Researcher: How does a binder grip a largely helical site where methionines, leucines and aromatic rings lie among charged and polar side chains? The target is a TipAS antibiotic-recognition domain-containing protein from Bacillota, and the binder is a nanobody, numbered sequentially along its chain.

Target sequence: MQKEAKILWGHTDAWKEFEQKNAHTDAEQAGRQLMDILTSVGAMQTLAPDAPAVQEKIAALQNHITTHFYTCTGEILASLGQMYVQDDRFRKNIDKQCGEGAAEFIHRAIDIYCKKEE

Starting nanobody: QVQLQESGGGLVQAGGSLRLSCAASGRTSYILTIGWFRQAPGKEREFVTAIMWIGGKTNYADSVKGRFTISRDNAKNTAYLQMNSLKPEDTAVYYCAGAWFFLTSSEELYDYWGQGTQVTVSS

This is the structural model for those sequences.
């Protein structure tokens, strides 16, 4: 079943909607702000991934992507979290940027968040 | 595993045009951003442009705005760099790179790199 590919690319038409909107934020700055959110989650690894503070940051992550890049459905968000741990180079890069173990922690926090939103 | 292969480089006179291609293969669905970087002899590699695979948002270095256009064909897993009004200072090896991250000019966030293709602009 190509569920993962459908989730990632099934919303490619959302990019046409995004192109029709006026962007008010520098895309590079939006990327830096996104990294700050990911780093904040990575700094919370002493907490449980379902802790309210962690889950609030995952909600902020989803809202930030939706505001600045494309509509980030729960399915897209879950797929992004899965990508972070399935590719060894991505996992290592995320851990380097956000803290050892961050990719796995972020992935688990996203999974919890997406199940609650269902 | 992702592999990136550039093509389309070559020799061109100033004012001319070239179109570079970056063909991606392997688990390309994990690449969120494709970027182009370039390195002239004796200089550090510098950001040229990038495009998000989903959403299509782009960013350009100031030195190429209005002259270069990045685009993509998702069906072919290929990104293109159309280079117009080329100048001798555009002479460099051009690298295609893929990232897990959203749109970024930060080289350290690109984990997959092509071999590079030479572009030479004669005066």
């Amino acid at each position: 079943m190509q569920k993962e590919a459908k989730i990632l690319w099934g919303h490619t038409d959302a990019w046409k909607e995004f192109e029709q909107k006026n962007a008010h934020t520098d895309a590079e700055q939006a990327g830096r702000q996104l990294m700050d959110i990911l780093t904040s989650v990575g700094a919370m690894q002493t907490l449980a991934p379902d802790a309210p503070a962690v889950q609030e940051k995952i909600a902020a992550l989803q809202n930030h992507i939706t505001t600045h890049f494309y509509t980030c459905t729960g399915e897209i968000l879950a797929s992004l979290g899965q990508m972070y741990v399935q590719d060894d180079r991505f996992r290592k890069n995320i851990d380097k940027q956000c803290g050892e173990g961050a990719a796995e922690f972020i992935h688990r926090a996203i999974d919890i968040y997406c199940k609650k939103e269902e | 595993q992702v592999q990136l292969q550039e093509s389309g480089g070559g020799l061109v006179q100033a004012g001319g045009s070239l179109r570079l291609s970056c063909a991606a293969s392997g688990r390309t669905s994990y690449i969120l951003t494709i970027g182009w970087f370039r390195q002239a002899p004796g200089k550090e590699r510098e950001f040229v442009t990038a495009i998000m695979w989903i959403g299509g948002k782009t960013n350009y270095a100031d030195s190429v705005k209005g002259r270069f256009t990045i685009s993509r064909d998702n069906a072919k897993n290929t990104a293109y760099l159309q280079m117009n009004s080329l100048k001798p200072e555009d002479t460099a090896v051009y690298y295609c790179a893929g990232a897990w991250f959203f749109l970024t000019s930060s080289e350290e966030l690109y984990d997959y790199w092509g071999q590079g293709t030479q572009v030479t602009v004669s005066s």

Modeller: It has to bury the greasy surfaces while leaving polar groups with partners or water. Every structure and binding outcome here is computed, not measured. Each variant is compared with the reference, the best design up to that point.

Researcher: Does S106L, in CDR3, make this a better binder?

Modeller: No, a far worse one in the prediction. The serine only grazes target E28, and with leucine there is no reliable pose. A greasy side chain may suit this polar edge poorly, but so slight a contact doesn't explain the size of the loss.

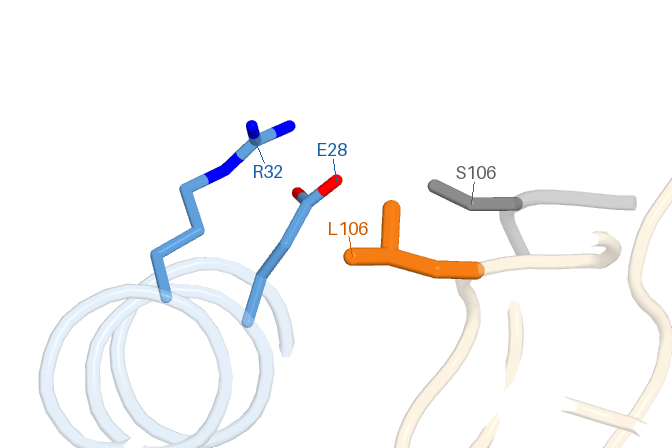
S106L near target E28 and R32, with the old side chain gray, the new one orange and target residues blue. Dashes in these pictures mark polar contacts in a single prediction; only those that persist from model to model count as bonds in the text.

Researcher: Characterise the effect of S105F with D111N, both in CDR3.

Modeller: Strongly unfavourable: predicted binding suffers, and the pose becomes uncertain. Binder S105 hydrogen-bonds to target E28, while binder D111 lies against R89, F90 and N93, hydrogen-bonding to R89 and N93. Phenylalanine removes a hydroxyl and asparagine removes a negative charge near an arginine, so either could be responsible.

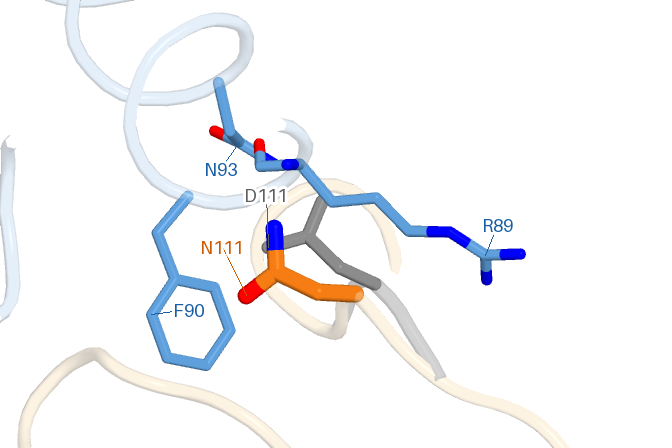
D111N laid onto the earlier pose, beside target R89, F90 and N93.

Researcher: Does Y30S with L109W give better affinity than the reference?

Modeller: No, much poorer predicted affinity, with no dependable pose. Y30, in CDR1, covers target M83, Q86, D87 and F90 and hydrogen-bonds to Q86. L109, in CDR3, rests on target M35 and Q97. Serine gives up a ring and tryptophan may crowd its neighbours, but this pair doesn't separate the two effects.

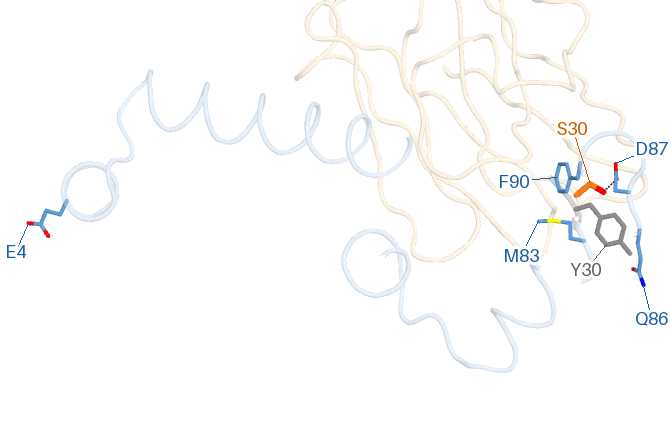
Y30S with target E4, M83, Q86, D87 and F90.

Researcher: Does I54K with L103I enhance binding?

Modeller: Yes, it enhances predicted binding and becomes the reference. In CDR2, K54 keeps the isoleucine's contact with target Y70 and also reaches I76, plausibly using its long hydrocarbon stem. In CDR3, I103 settles against target A27, where leucine only brushed A27, E28, G31 and F69. Either change could supply the gain.

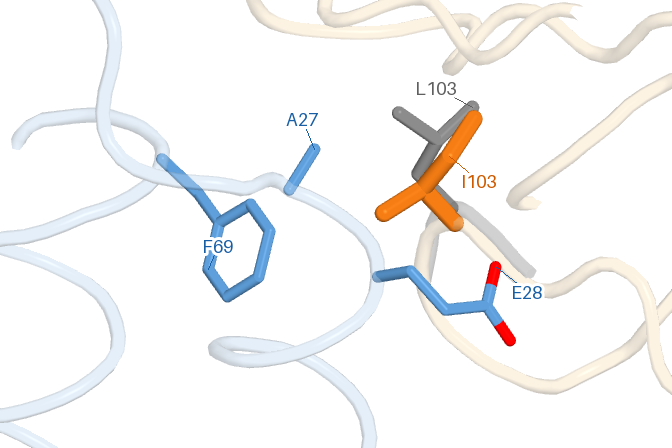
L103I with target A27, E28 and F69.

Researcher: Verdict on A99S with S106E, both in CDR3?

Modeller: Beneficial in the prediction, so both are carried forward. Binder residue 99 only skims target F90 before and after, and E106 brings a negative charge close to target E28, which would ordinarily repel it. These contacts don't explain the improvement.

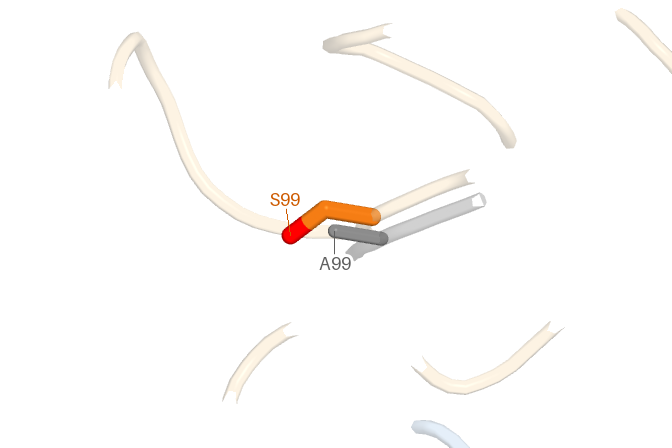
A99S, with no target residue close enough to be drawn.

Researcher: Is binding preserved with M52L and W53M, in CDR2?

Modeller: Predicted binding is preserved and improved, making this the reference. L52 lies against target F69 and Y70 just as methionine did, and residue 53 has no stable target contact in either form. The less flexible leucine may suit those rings, or the loop may sit better, but the contacts can't tell us.

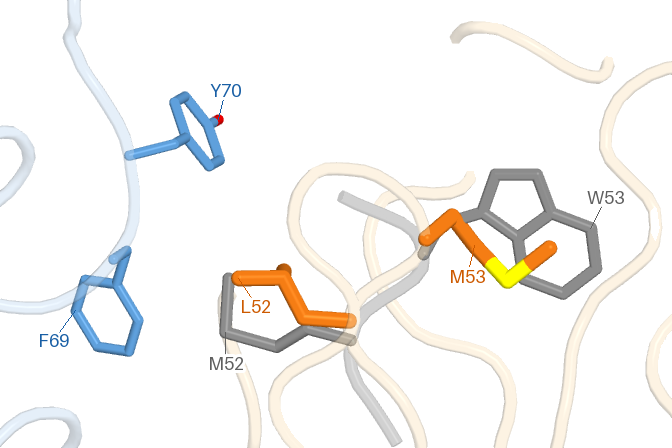
M52L and W53M with target F69 and Y70.

Researcher: Does I103T with D111Y make a better binder?

Modeller: No, the prediction is far worse, without a trustworthy pose. In this reference, I103 touches target A27 and F69, and threonine offers them less hydrocarbon. Tyrosine puts a large neutral ring where the compact aspartate meets target R89, F90 and N93. Both are plausible costs.

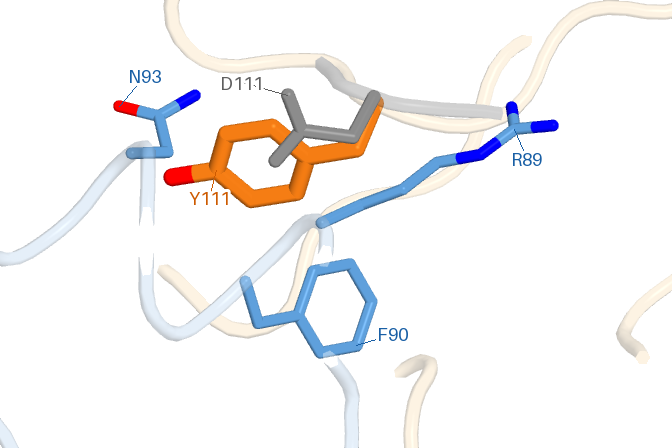
D111Y laid onto the earlier pose, beside target R89, F90 and N93.

Researcher: How would you characterise F102P with D111K?

Modeller: Very unfavourable for modelled binding, and no convincing pose emerges. F102, in CDR3, contacts target L34, I65, F69, Y70 and L80. Proline cannot fill that hydrophobic space and also constrains the backbone, while lysine would bring a positive charge near target R89.

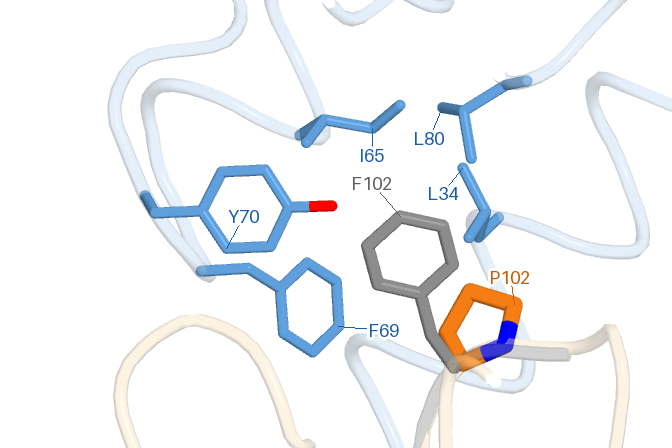
F102P laid onto the earlier pose, among target L34, I65, F69, Y70 and L80.

Researcher: Does Y30S with L32I, both in CDR1, improve on the reference's affinity?

Modeller: No, predicted affinity is about equal, and the reference stays. S30 still meets target M83 and F90 but loses D87 and Q86, including the hydrogen bond. I32 keeps leucine's contacts with target L80 and M83. The tyrosine therefore seems dispensable here, which casts suspicion on L109W in the earlier pair, though the backgrounds differ.

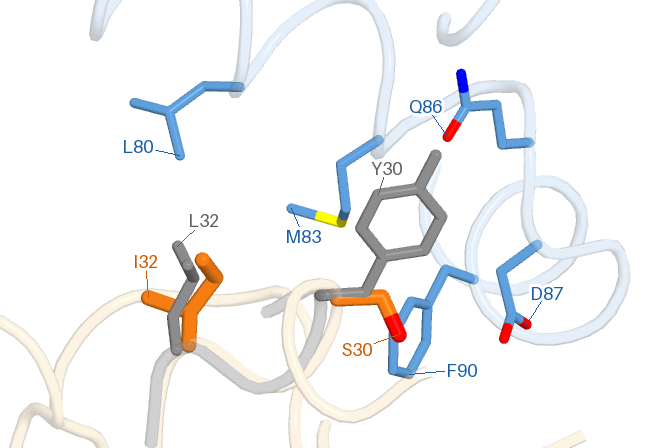
Y30S and L32I with target L80, M83, Q86, D87 and F90.

Researcher: Does K57L with D111K enhance binding?

Modeller: No, it sharply reduces predicted binding and leaves the pose unresolved. K57, in CDR2, lies along target A27 and F69, and leucine is shorter and uncharged. Lysine at 111 again reverses the charge near target R89. Every replacement of D111 so far accompanies a large loss, but always alongside another mutation.

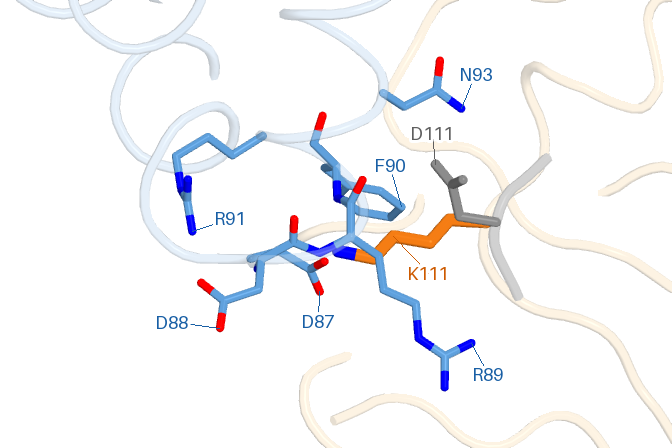
D111K laid onto the earlier pose, near target D87, D88, R89, F90, R91 and N93.

Researcher: What is the verdict on I31L with K57E?

Modeller: Heavily detrimental in the model, with no reliable pose. I31, in CDR1, touches target F90, and leucine moves its branch point. Glutamate shortens and reverses the charge of the side chain lying on target A27 and F69. Lysine may matter at 57, though neither replacement isolates it.

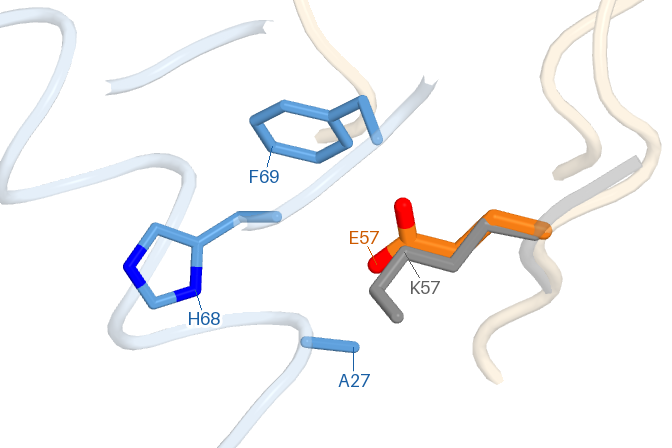
K57E laid onto the earlier pose, near target A27, H68 and F69.

Researcher: Is binding preserved with Y30E and N59R?

Modeller: No, it's predicted to be greatly reduced. In CDR2, R59 trades asparagine's hydrogen bond to target E28 for a salt bridge. E30 keeps target M83 and F90 but loses the bond to Q86 and puts a like charge near D87. Since serine is tolerated at 30, repulsion is a likelier cost than the missing ring, though the bulky arginine could also hurt.

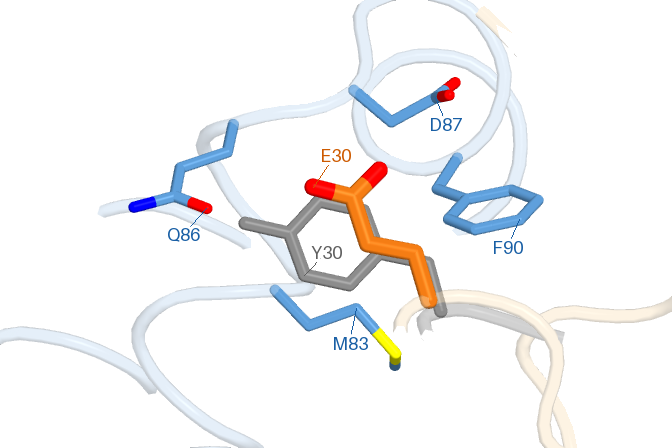
Y30E with target M83, Q86, D87 and F90.

Researcher: Do W100D and L109G, in CDR3, make a better binder?

Modeller: No, a much worse one by prediction, and the pose is uncertain. W100 nestles among target M35, L38, Y84, F90, N93 and I94, a mostly hydrophobic setting where burying aspartate should be costly. Glycine also removes the side chain that covers target M35 and Q97.

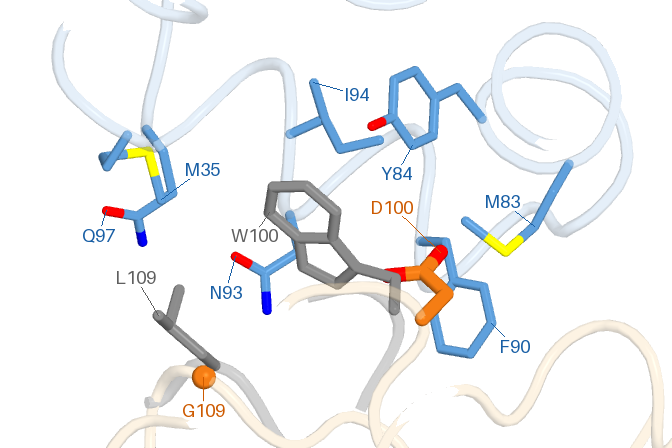
W100D and L109G laid onto the earlier pose, with target M35, M83, Y84, F90, N93, I94 and Q97.

Researcher: Characterise the effect of L32V.

Modeller: Favourable: predicted binding improves, and this becomes the reference. Valine only brushes target L80 and M83, where leucine pressed against them. Meanwhile binder W100 gains contact with M83, and binder Y30 loses F90. The smaller side chain may let the tryptophan settle better, an opening that the leucine-sized isoleucine would not provide.

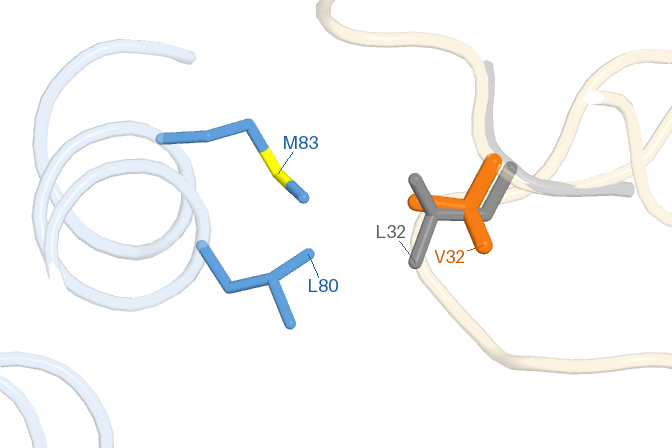
L32V with target L80 and M83.

Researcher: Does E106M with L109E give better affinity than the reference?

Modeller: No, far poorer computed affinity. Residue 106 goes from no stable contact to grazing target R32, and E109 leaves M35 and Q97 for a salt bridge with R32. The pose shifts: binder N59 gains a hydrogen bond to target T25, but W100 loses target M83 and F101 loses target L34 and L38. The new polar contacts apparently don't repay the lost hydrophobic packing.

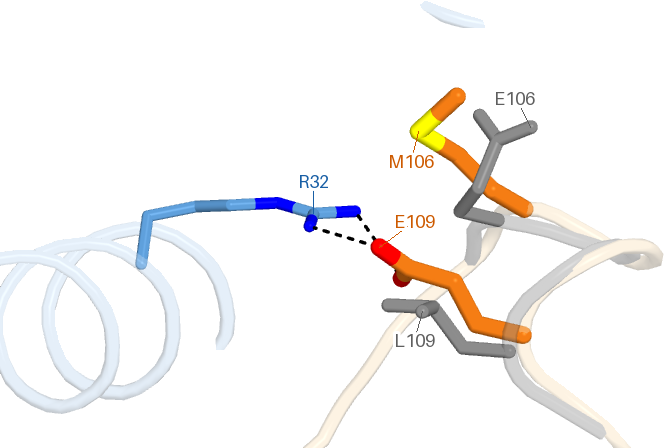
L109E and E106M near target R32, with the old binder laid onto the new pose.

Researcher: Does F102G enhance binding?

Modeller: No, predicted binding falls steeply, with no dependable pose. Glycine removes the ring that meets target L34, I65, F69, Y70 and L80, and may loosen the loop. As this mutation comes alone, the loss belongs to position 102.

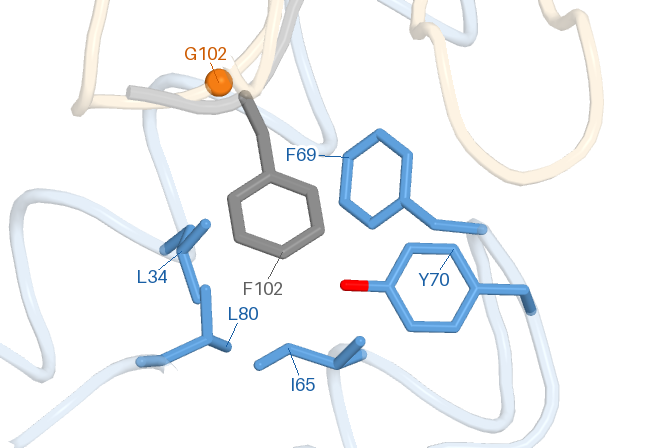
F102G laid onto the earlier pose, among target L34, I65, F69, Y70 and L80.

Researcher: Which design is best overall?

Modeller: The one carrying L32V, M52L, W53M, I54K, A99S, L103I and S106E. It is predicted to bind far better than the start, with a confidently modelled interface.

Final nanobody: QVQLQESGGGLVQAGGSLRLSCAASGRTSYIVTIGWFRQAPGKEREFVTAILMKGGKTNYADSVKGRFTISRDNAKNTAYLQMNSLKPEDTAVYYCAGSWFFITSEEELYDYWGQGTQVTVSS

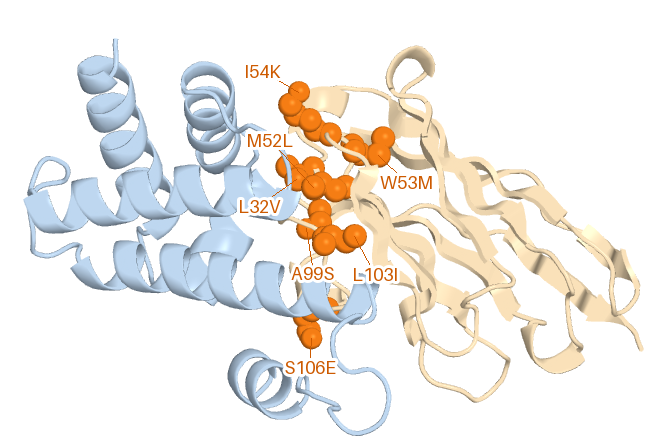
The final complex, with the target pale blue, the binder pale orange and side chains that differ from the start as orange spheres.

Researcher: What does this target want from a binder?

Modeller: The predictions favour an aromatic CDR3 core: W100 between target M35, M83, Y84 and F90, F101 against L34, M35 and L38, and F102 against I65, F69, Y70 and L80. The evidence is most direct for F102, while F101 is never varied. Around that core they favour a small valine at binder position 32, leucines at 52 and 109, isoleucine at 103 and long lysine stems at 54 and 57, though only the valine is isolated.

At the polar rim, the favoured designs keep binder S105 and N59 bonded to target E28, D111 and the E108 backbone to N93, and Y112 to D87. The predictions argue against hollowing out the core, putting leucine at 106, and probably placing an acid at 30 or a base at 111. A new salt bridge is no guarantee of better predicted binding, especially when hydrophobic packing is lost with it.